Reshaping an antibody against a Sphingobacterium NTF2 family protein

Let's begin with the surface our antibody covers: several strands, their neighbouring loops and the edge of a helix, where hydrophobic side chains lie among lysines and glutamates. It belongs to a nuclear transport factor 2 family protein from Sphingobacterium.

Here is the target: MKDQIFKLEKAYWTGMENHDLETVTNLTYFPCVLASKNGPRIMTEDDFKKVFEQAEGMEMKVNKIDDVKFHNASDEVAVIAYRIELMHKVKGEEVISKCACSSTWLKIENTWKCIQHAEADIELE

And here is the starting Fv: VH: EVQLVESGGGLVQPDGSLRLSCAVSGYSIDDKHSWNWIRQTPGKGLEWVASVNSKGETFYNPSVKGRITISRDGSKNTFYLQMNSLRAEDTAVYYCAKLPLISSSSPEDVWGQGTLVTVSS VL: DIQLTQSPSSLSASVGDRVTITCRASKSLIFGWFSYLNWYQQKPGRAPKLLIYAGSTLQSGVPSRFSGSGSGTHFTLTISSLQPEDFATYYCQQIFSDTLTFGQGTKVEIK

Every structure and outcome we discuss is a computational prediction, assessed at the interface rather than measured. Numbering runs sequentially along each chain. Antibody residues carry VH or VL, and all others are the target's. Each mutant is built on, and compared with, the baseline, our best design so far.

1. We start in CDR-L1 with VL G32A + W33F + F34I. The glycine has no steady partner, the tryptophan touches target W13, H117 and E119, and the phenylalanine meets L86, H88 and S97. The combination is predicted to be helpful and becomes the baseline. VL A32 reaches M60, while VL I34 keeps only H88. VL F33 lies against target L34, H117 and E119, its backbone hydrogen-bonding to N38. Redistributing bulk may seat the loop better, though no single swap can take credit.

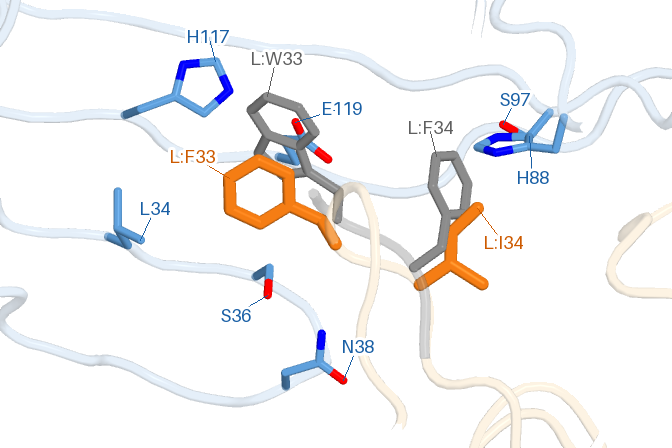
VL W33F + F34I near target N38, H88, H117 and E119, with old side chains gray, new ones orange and target residues blue. Here and below, any dashes link polar atoms that lie close in one sampled model; the discussion ignores those that don't recur across predictions.

2. Next comes VH E57Y + VL I95L + VL T99I, where the original residues only graze target G92, V90 and K91, respectively. The prediction is very harmful. No reliable pose emerges, so contacts cannot tell us why.

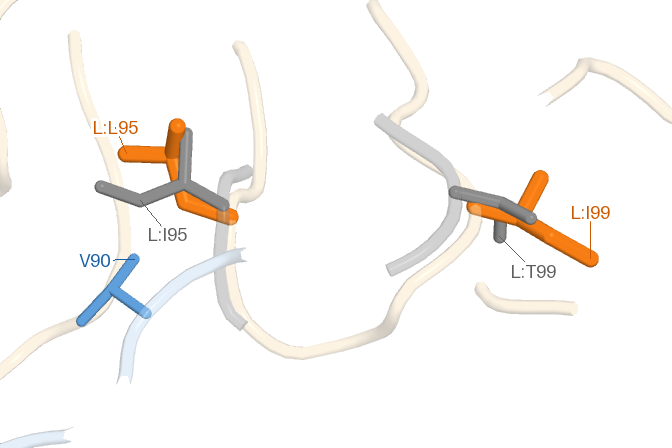
VL I95L + T99I, placed on the baseline pose, near target V90.

3. In CDR-L3, VL L100D replaces a leucine resting against target K91. This swap is predicted to be helpful, and we carry it forward. The aspartate forms a salt bridge with K91, which gains a hydrogen bond from VH S51 and loses one from the VL D98 backbone. Pairing the lysine's charge probably explains the gain.

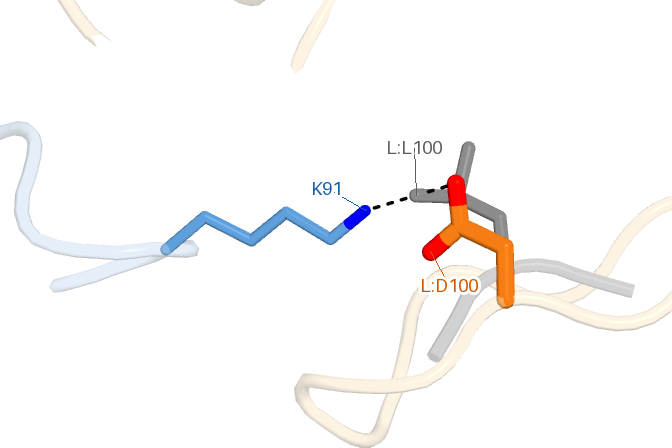
VL L100D beside target K91.

4. Now consider VH F59Y + VL I30E + VL F33W + VL D100E. Beforehand, VH F59 and VL D100 engage K91, VL I30 touches N38, and VL F33 meets H117 and E119. Together the swaps are predicted to be harmful. Yet the K91 salt bridge survives, VL E30 pairs with R41, and both new aromatics add hydrogen bonds. VL A32 loses M60, so perhaps the larger tryptophan displaces the loop.

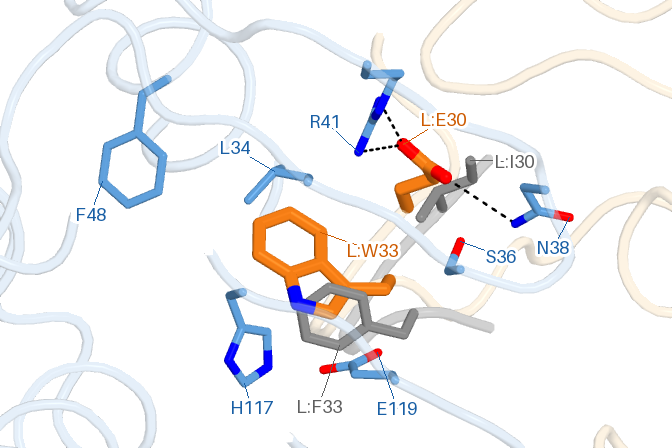
VL F33W + I30E near target L34, N38, R41 and E119.

5. VL F31L + F33Y + F96Y changes three rings. The first spans target H19, A55, M58, E59 and M60, the second touches H117 and E119, and the third meets M58. We get a harmful prediction. The tyrosines add contacts, but the leucine retains only M58, and VL A32 leaves M60. Lost hydrophobic coverage may outweigh the additions.

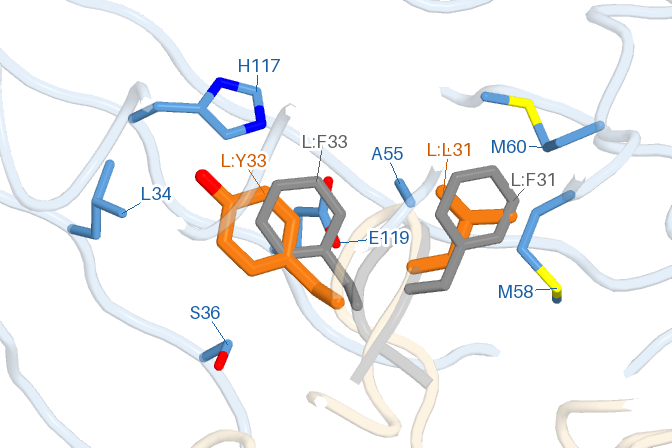
VL F33Y + F31L near target M58, M60, H117 and E119.

6. VL S35D replaces a CDR-L1 serine hydrogen-bonded to target N38. It is predicted to be harmless, with no real gain, so the baseline stays. A salt bridge to K37 appears, possibly offset by CDR-H3 losing contacts at H88 and V90.

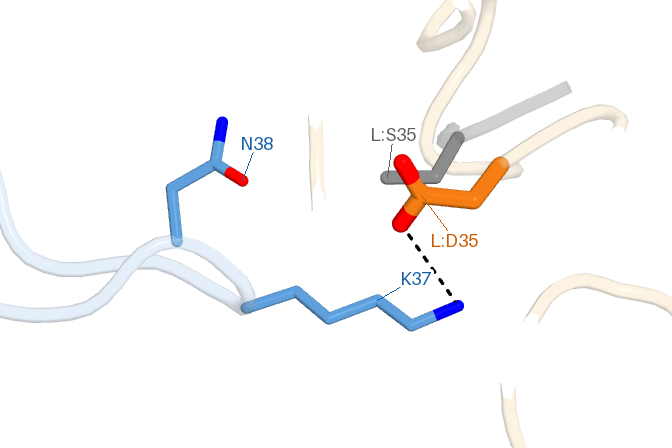
VL S35D beside target K37 and N38.

7. Take VL S28D + Y36F + S56R. The serines brush target Q54 and K37, and the tyrosine leans on M58. This mutant is predicted to be harmful. The aspartate pairs with R41, the arginine bonds to the K37 backbone, and the ring keeps M58. VL F31 loses E59, but the contacts offer no clear explanation.

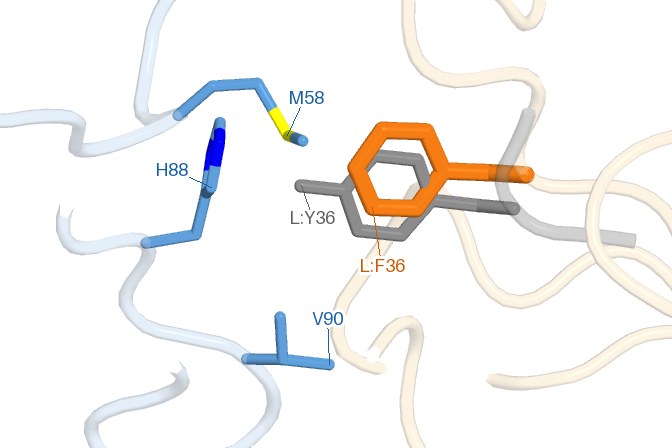
VL Y36F near target M58, H88 and V90.

8. We turn to VH F59Y + VL I30Y + VL S35D + VL S97R. VH F59 touches K91, VL S97 skims it, and VL I30 and VL S35 contact N38. Predicted to be helpful, this set becomes the baseline. VH Y59 hydrogen-bonds to the G92 backbone and VL Y30 to E119, while VL D35 pairs with K37. VL R97 lies along M58 and bonds to the backbone of Q54 and E56. The unchanged VL F33 now nestles among W13, I84, L86, C99 and C101, suggesting that the swaps jointly reseat CDR-L1.

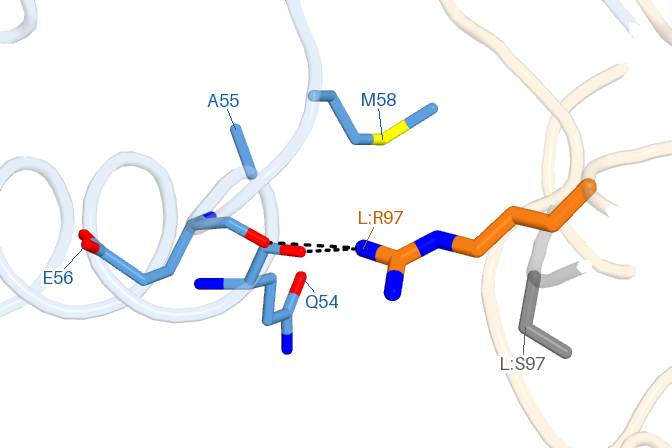
VL S97R near target Q54, E56 and M58.

9. In CDR-H3, VH I102P replaces an isoleucine that scarcely reaches target V95. The swap is predicted to be harmless and is not retained. Proline rests against V95, apparently too modest a contact to matter.

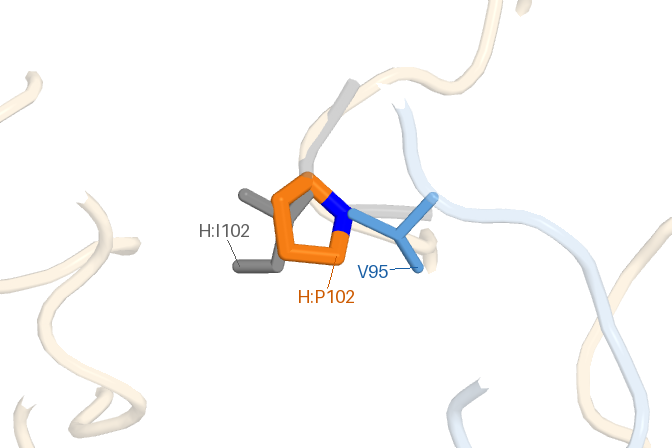
VH I102P beside target V95.

10. With VH S34L + VL S56D + VL R97S, we replace two serines lacking steady partners and the arginine contacting Q54, E56 and M58. The predicted effect is neutral, leaving the baseline in place. The arginine's contacts vanish and the aspartate sits near the like-charged D121, but the leucine meets K91 and E93, which may compensate.

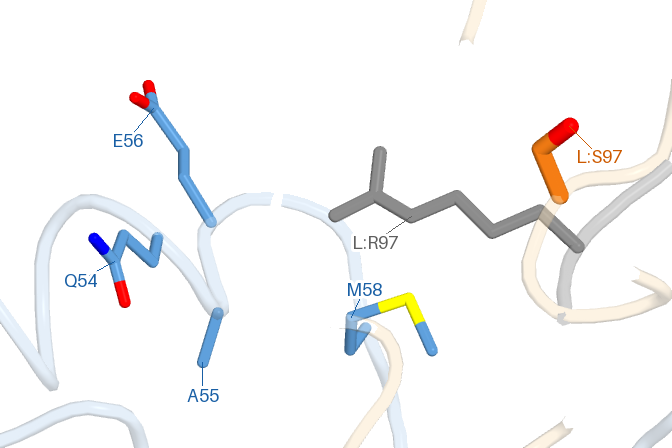
VL R97S near target Q54, E56 and M58.

11. Next is VH Y59F + VL Y30P + VL F33M + VL D100R. The tyrosines bond to G92 and E119, the phenylalanine fills the W13 pocket, and the aspartate pairs with K91. This is predicted to be severely harmful. Without a trustworthy pose we can only speculate: arginine may repel K91, and proline may distort CDR-L1.

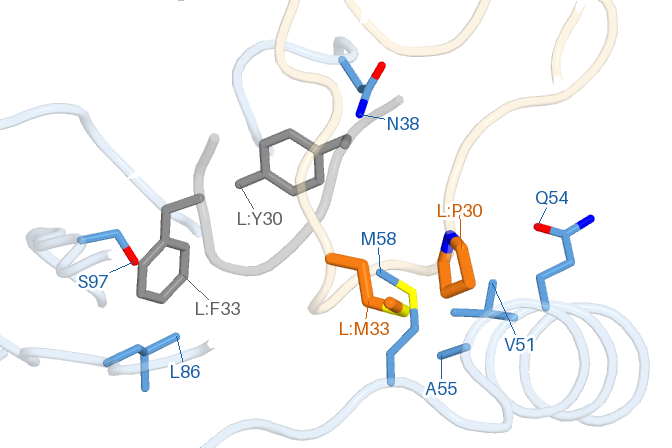
VL F33M + Y30P, placed on the baseline pose, near target N38, M58 and L86.

12. VL Y30Q + F33L + R97Y + D98N alters the tyrosine on K37 and E119, the pocket ring, the arginine along M58, and an aspartate grazing K91. The combination comes out very harmful in the prediction. Glutamine merely brushes N38, leucine keeps only E119, tyrosine holds only the Q54 backbone, and asparagine remains peripheral. Emptying the pocket probably contributes.

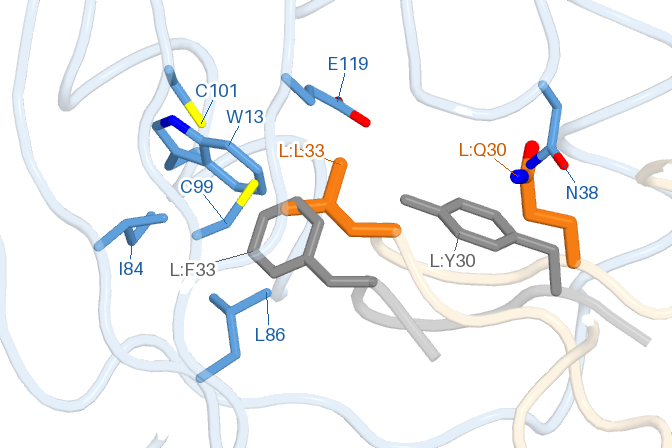
VL F33L + Y30Q near target W13, N38, L86 and E119.

13. Consider VH Y59F + VL I34F + VL R97S. The tyrosine contacts K91 and G92, the isoleucine target S97, and the arginine Q54, E56 and M58. These reversions are predicted to be harmful. VL F34 adds H88, but the hydrogen bonds to the G92, Q54 and E56 backbones disappear, and packing around K91 thins. Unlike in mutant 10, the losses seem to go uncompensated.

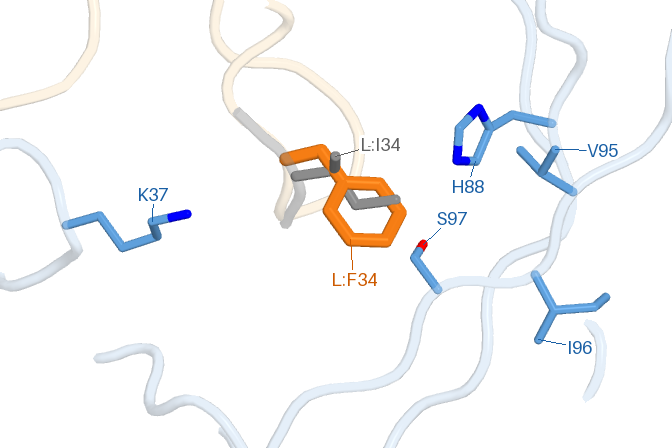
VL I34F near target H88 and S97.

14. Now for VH S51G + S54Q + L101I. The first serine hydrogen-bonds to K91, and the other two residues contact E93. The prediction is harmless, and the baseline stands. Glycine gives up K91, but glutamine and isoleucine still engage E93, which may be enough.

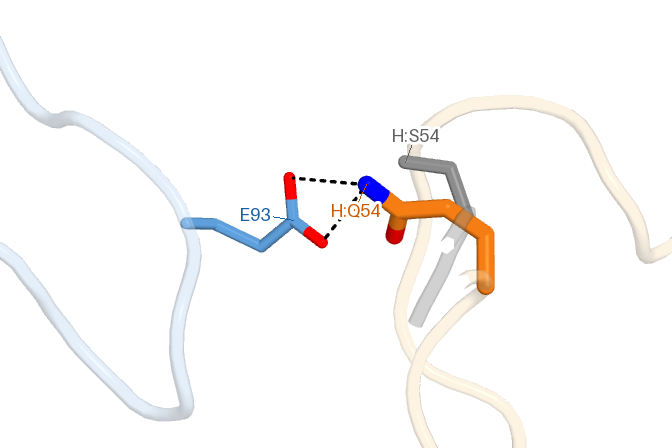
VH S54Q beside target E93.

15. VL T99G removes a CDR-L3 side chain at the fringe of target K91. It is predicted to make no real difference and is not kept. Glycine has no steady contact, and there was probably little to lose.

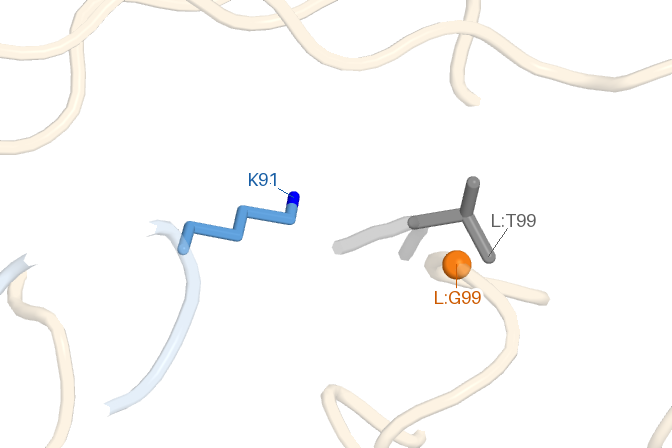
VL T99G near target K91.

16. Take VH S54E + VH E57V + VL F33I + VL Y36F. The serine bonds to E93, the glutamate skims G92, the phenylalanine occupies the pocket, and the tyrosine bonds to H88 and touches V90. The swaps are predicted to be strongly harmful. VH E54 faces the like-charged E93, VH V57 has no steady partner, VL I33 misses W13, I84 and C101, and VL F36 loses the hydrogen bond. Repulsion and poorer pocket filling may both contribute.

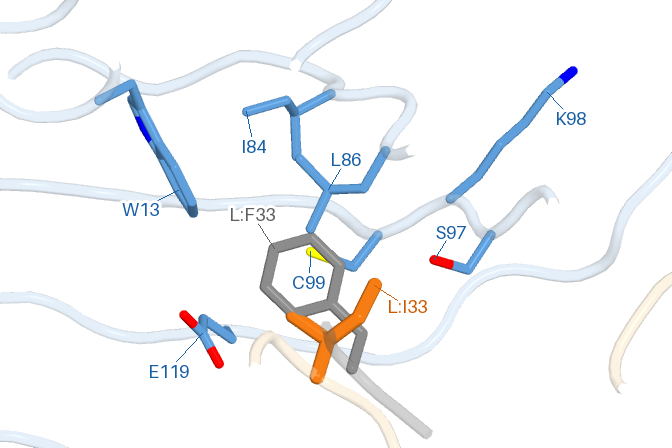
VL F33I near target W13, I84, L86 and C99.

The best design overall is mutant 8, predicted to be far better than the start. It carries VH F59Y and VL I30Y + G32A + W33F + F34I + S35D + S97R + L100D.

Here is its sequence: VH: EVQLVESGGGLVQPDGSLRLSCAVSGYSIDDKHSWNWIRQTPGKGLEWVASVNSKGETYYNPSVKGRITISRDGSKNTFYLQMNSLRAEDTAVYYCAKLPLISSSSPEDVWGQGTLVTVSS VL: DIQLTQSPSSLSASVGDRVTITCRASKSLYFAFIDYLNWYQQKPGRAPKLLIYAGSTLQSGVPSRFSGSGSGTHFTLTISSLQPEDFATYYCQQIFRDTDTFGQGTKVEIK

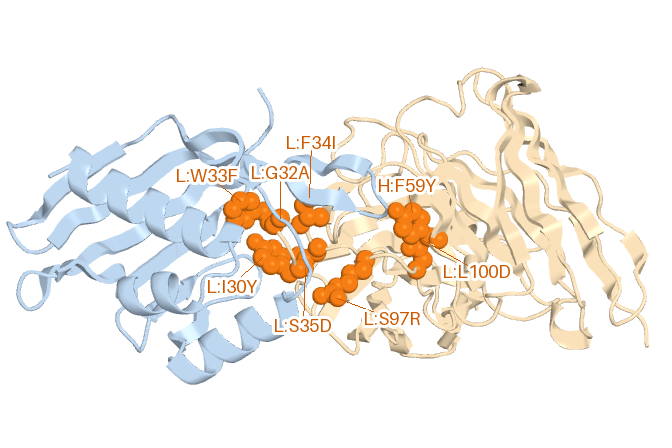
The final complex, with the target pale blue, the binder pale orange and side chains that differ from the start as orange spheres.

So what does this target want? The predictions favor an aromatic CDR-L1: VL F33 in the pocket around W13, I84 and L86, VL F31 over M58 and M60, and VL Y30 and VL Y36 hydrogen-bonding to E119 and H88. These preferences come from combined swaps. The clearest isolated gain is VL D100, an acid facing K91. Backbone hydrogen bonds from VH Y59 and VL R97 appear useful, though the arginine can go when other swaps accompany its loss, and VH position 54 suits a neutral polar side chain. The predictions argue against replacing the CDR-L1 phenylalanines, placing like charges beside K91 or E93, and assuming that every added salt bridge helps.